Client: The target is a HEPN domain-containing protein from Bacillota: MGVENLLQKSEDNFKTASWAERNNLYDAAVSRYYYSLYEKIIYISKKKGFYTKPPSGQDSHVFTINEFTNNLLSSLPPQEVAKLSPMFKLKRLRVDADYNEDRIDNKNEFNLAFKFYFNSINEVLDKLV

My starting nanobody is: EVQLQASGGGLVQAGGSLRLSCAASGRTSGIYIMAWFRQAPGKEREFVTAINLDGGLTSYTDSVKGRFTISRDNAKNTVYLEMNSLKPEDTAVYYCATPTESRGLRRSRPGYLDYWGQGTQVTVSS

Consultant: None of these binders has been made or tested, so every structure and binding effect here is a prediction.

Client: Numbering each chain sequentially, the binder's G55 grazes the target's F116. Is binding lower or higher after swapping G to S at position 55?

Consultant: Much higher, as predicted, so this mutant becomes the current lead. Serine rests against F116, probably supplying surface that glycine lacks. The backbone of binder S108 also gains a hydrogen bond to target E109.

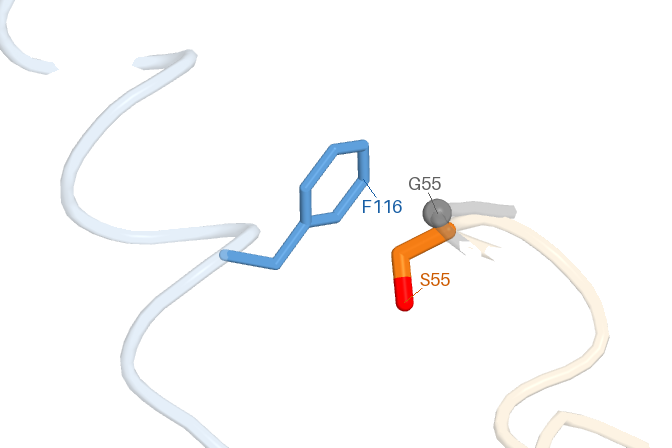
G to S at position 55 beside target F116, with old side chains gray, new ones orange and target residues blue. The close-ups each come from a single predicted structure, whose polar contacts are dashed; the discussion ignores those that don't recur across predictions.

Client: Would N to I at position 52, R to D at 107 and R to K at 109 make the binder worse or better? N52 hydrogen-bonds to the target's L112 backbone and Y117, R107 brushes target E109, and R109 pairs with target D102.

Consultant: Far worse, in the prediction, with no reliable bound arrangement. Isoleucine's side chain cannot hydrogen-bond, and aspartate may repel E109, but no swap can be blamed individually.

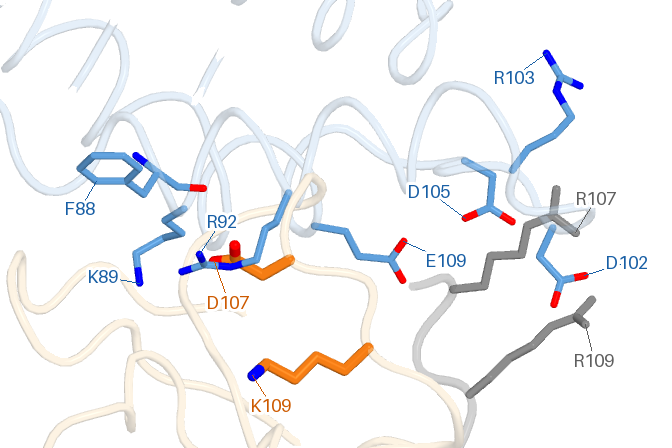
R to D at 107 and R to K at 109, overlaid on the earlier pose near target D102, D105 and E109.

Client: I need something at least as good as the current lead. Does L to F at position 57, with R to Q at 107 and Y to W at 112, clear that bar? On the target, L57 touches L112, R107 skims E109, and Y112 hydrogen-bonds to N100 and D102.

Consultant: Yes, it is predicted to surpass it, and all three swaps carry forward. F57 reaches target N111 as well as L112. Q107 lies against target E109 and L112 and bonds to E109's backbone, while W112 keeps only a contact with N100. The added packing may outweigh the lost hydrogen bonds.

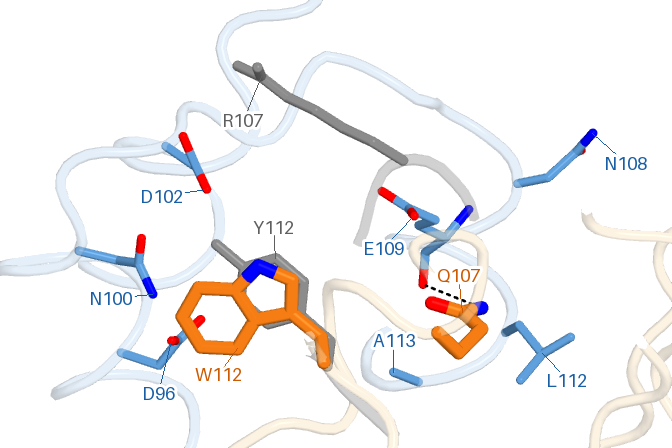
R to Q at 107 and Y to W at 112 near target N100, D102, E109 and L112, with the old binder overlaid on the new pose.

Client: Binder Y32 sits against target K89, A113 and Y117. Is binding lower or higher after Y to D at position 32?

Consultant: Predicted binding is much lower. Aspartate forms a salt bridge with K89 and a hydrogen bond with Y117, but the binder shifts and its N52 loses its hydrogen bonds. The ring probably helps seat the binder in a way that a charge pair cannot.

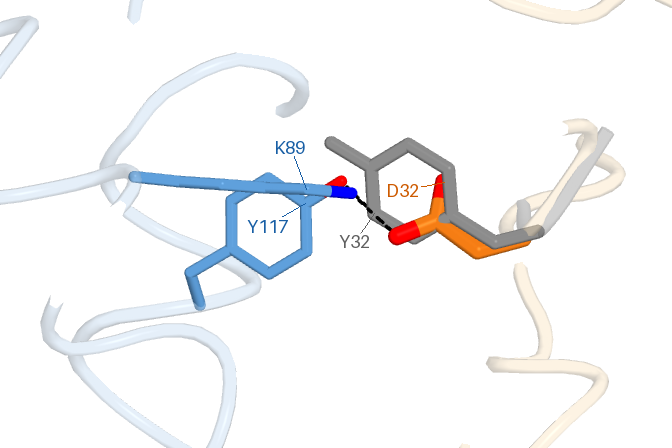
Y to D at 32 near target K89 and Y117, with the old binder overlaid on the new pose.

Client: Hypothetically, would N to Y at position 52 alone be worse or better? The asparagine touches target L112 and bonds to its backbone and to Y117.

Consultant: The prediction is far worse. No dependable pose emerges, perhaps because tyrosine is too long to reproduce those bonds.

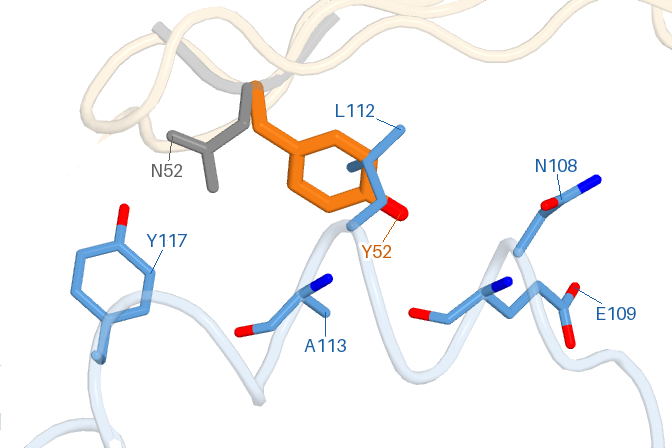
N to Y at 52, overlaid on the earlier pose near target L112, A113 and Y117.

Client: Binder S55 rests on target F116. Does S to V at position 55 at least match the current lead?

Consultant: No, it is expected to fall far short, and it has no convincing placement on the target. This spot may have room for serine but not for a branched side chain.

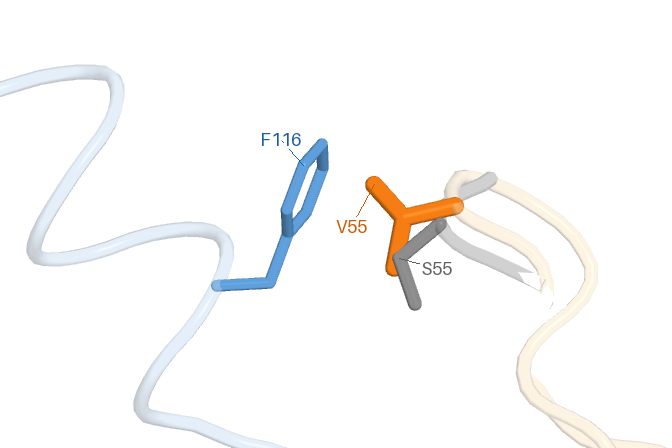
S to V at 55, overlaid on the earlier pose beside target F116.

Client: Take N to W at position 52, L to S at 105 and R to K at 109. On the target, N52 holds L112 and Y117, L105 nestles among V30, L93, I104 and A113, and R109 engages D105, E109 and the R103 backbone. Lower or higher?

Consultant: Computed binding is much lower. The pose moves, W52 lies against target L112, F116 and Y117 without hydrogen bonds, and neither S105 nor K109 keeps a steady contact. Emptying leucine's hydrophobic pocket plausibly hurts, though its share is unknown.

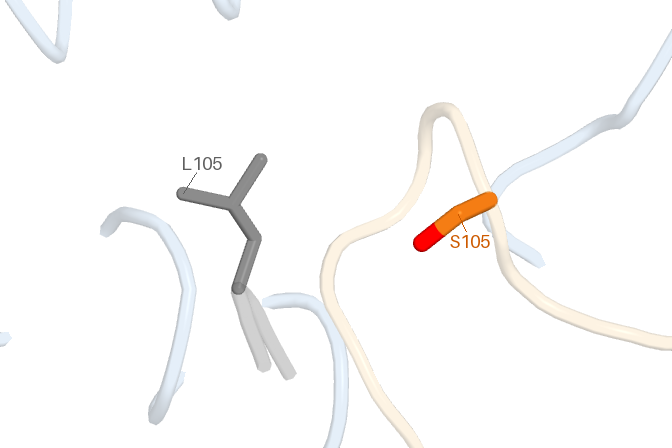
L to S at 105, with the old binder overlaid on the new pose.

Client: Binder R106 forms salt bridges with target D27 and D96, touches N100, and bonds to the D102 and R103 backbones. Would R to K at position 106 be worse or better?

Consultant: Far worse, by prediction. Lysine keeps the backbone bonds but loses both salt bridges and the N100 contact. Charge alone seems insufficient: arginine's broad, flat end group can reach more partners at once.

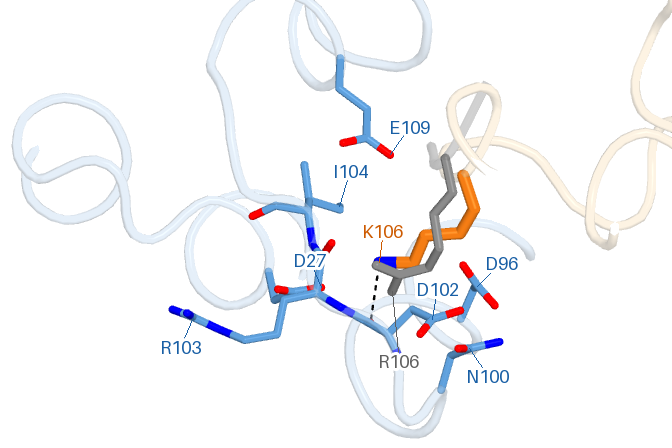
R to K at 106 among target D27, D96, N100, D102 and R103.

Client: Binder F57 touches target N111 and L112, and binder Q107 touches target E109 and L112. Does F to L at position 57 with Q to F at 107 clear the bar?

Consultant: Yes, its predicted binding is better, making it the current lead. The restored L57 touches only L112. F107 spreads across target N108, E109 and L112, and its backbone bonds to E109. The ring's wider coverage is a likely reason, though the swaps come together.

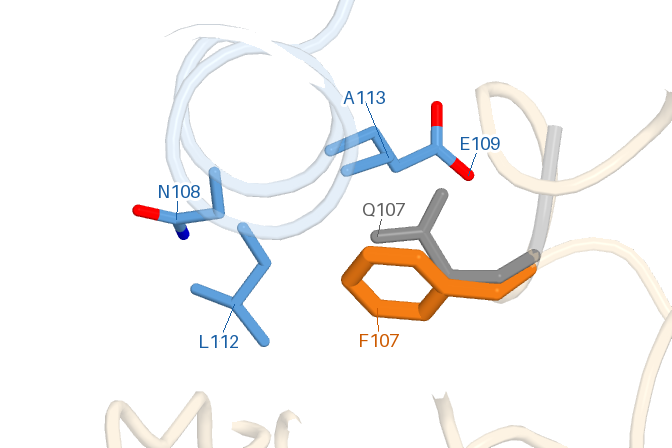
Q to F at 107 beside target N108, E109, L112 and A113.

Client: Binder D54 hydrogen-bonds to target Y117, and S55 meets target F116. Is binding lower or higher after D to I at position 54 and S to M at 55?

Consultant: Much lower, as modelled. Both still touch their partners, but Y117 loses its hydrogen bonds to binder positions 54 and 52. Greasy contact apparently cannot replace that polar network.

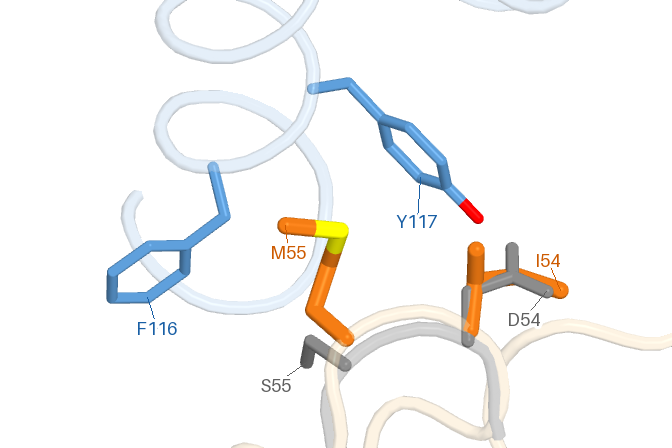
D to I at 54 and S to M at 55 beside target F116 and Y117.

Client: Would T to L at position 100, W to Y at 112 and L to M at 113 be worse or better? Of these, only W112 steadily touches the target, at N100 and D102.

Consultant: Better, in the prediction, and all three carry forward. The restored tyrosine hydrogen-bonds to N100 and D102. Binder L100 and M113 make no lasting target contact but might influence the loop's shape, so the credit cannot be assigned.

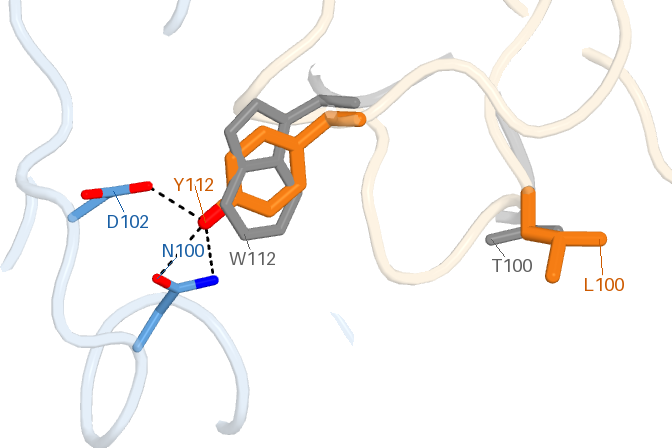
W to Y at 112 and T to L at 100, with target N100 and D102.

Client: Does Y to F at position 112, removing the hydroxyl that bonds to target N100 and D102, meet the bar?

Consultant: Yes, predicted binding roughly matches, though the current lead keeps tyrosine. Phenylalanine still touches both residues, and binder R106 and R109 gain salt bridges to D102. The hydroxyl's bonds therefore seem dispensable or replaceable.

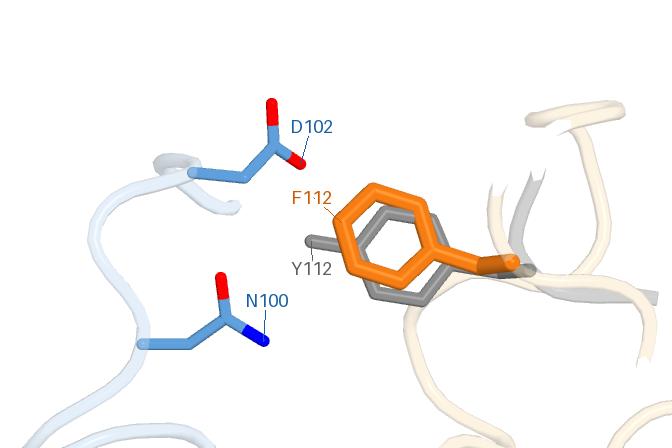
Y to F at 112 beside target N100 and D102.

Client: Binder A50 only just reaches target L112. Is binding lower or higher after A to F at position 50?

Consultant: It is predicted to be much lower. The ring meets target E109 and L112, but binder I33 loses target L112 and A113, and binder L105 loses target V30. The bulk probably pries existing contacts apart.

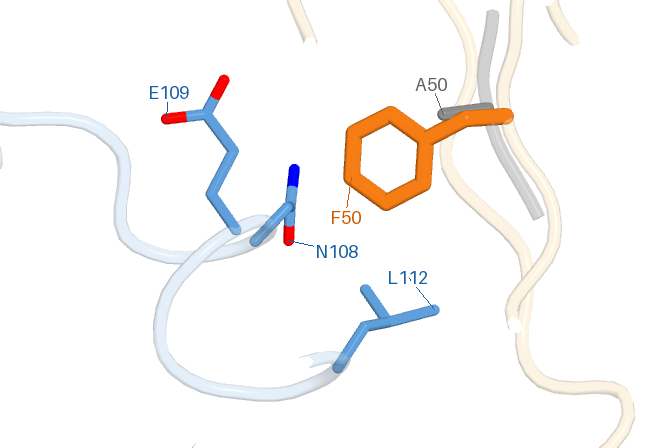
A to F at 50 near target N108, E109 and L112.

Client: Consider S to F at position 102, F to V at 107 and S to D at 108. On the target, S102 grazes R92, L93 and D96, F107 covers N108, E109 and L112, and S108 hydrogen-bonds to E109. Worse or better?

Consultant: Far worse, as computed. F102 leans on R92, but V107 retains only L112, and D108 puts a negative charge beside E109. Repulsion and lost coverage may both contribute.

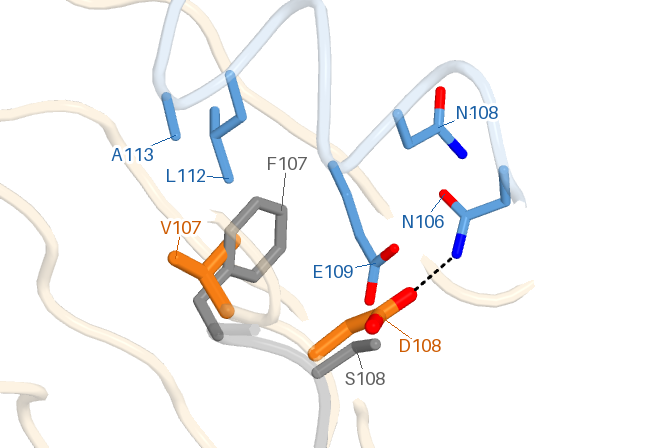
F to V at 107 and S to D at 108 near target N108, E109 and L112.

Client: Does N to H at position 52 hold up against the current lead, where asparagine bonds to the target's L112 backbone and Y117?

Consultant: No, its predicted binding falls far short. Histidine touches target L112, F116 and Y117 and keeps the Y117 bond, but loses the backbone bond. Its ring probably fits this site poorly.

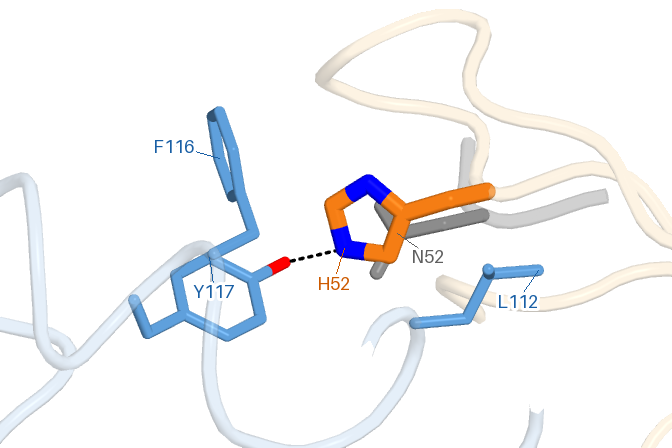
N to H at 52 beside target L112, F116 and Y117.

Client: Starting from those same two bonds, is binding lower or higher after N to R at position 52?

Consultant: Much lower, the prediction says. Arginine keeps both, yet binder Y32 loses target Y117, and binder I33 loses target L112 and A113. Taken together, the swaps here suggest that compact size matters alongside hydrogen bonding.

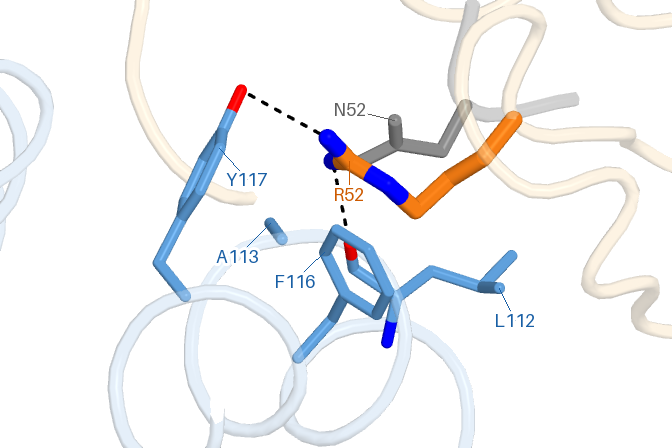
N to R at 52 among target L112, A113, F116 and Y117.

Client: Which design comes out best overall?

Consultant: The current lead, predicted to bind far better than the start. It carries G to S at position 55, T to L at 100, R to F at 107 and L to M at 113: EVQLQASGGGLVQAGGSLRLSCAASGRTSGIYIMAWFRQAPGKEREFVTAINLDSGLTSYTDSVKGRFTISRDNAKNTVYLEMNSLKPEDTAVYYCATPLESRGLRFSRPGYMDYWGQGTQVTVSS

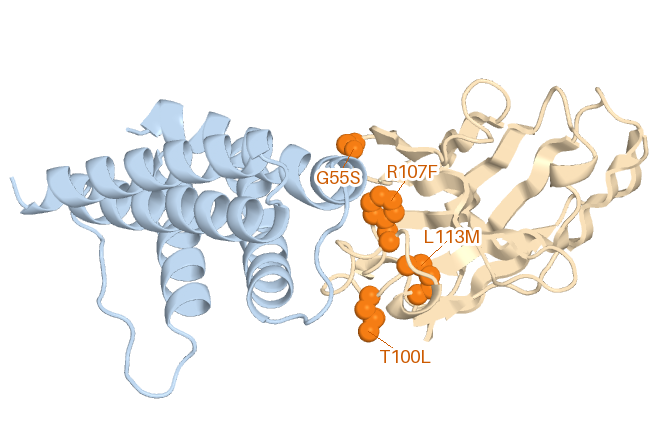
The final complex, with the target pale blue, the binder pale orange and side chains that differ from the start as orange spheres.

Client: So what does this target want from a binder?

Consultant: Around the target helix bearing L112, A113, F116 and Y117, the predictions favor a close fit from the binder: aromatic Y32, hydrophobic I33, compact hydrogen-bonding N52 and probably D54, and small residues at 50 and 55, with serine preferred at 55.

In the binder's long CDR3 loop, they favor arginine at 106 near target D96, and tyrosine or phenylalanine at 112. Combined swaps also point to leucine at 105 in the hydrophobic pocket, a ring at 107, serine at 108, and arginine at 109 facing target D105 and E109.

They disfavor extra bulk at binder positions 50, 52 and 55, acids at 32 or near target E109, and lysine at 106. A new contact seems a poor bargain when it displaces its neighbors.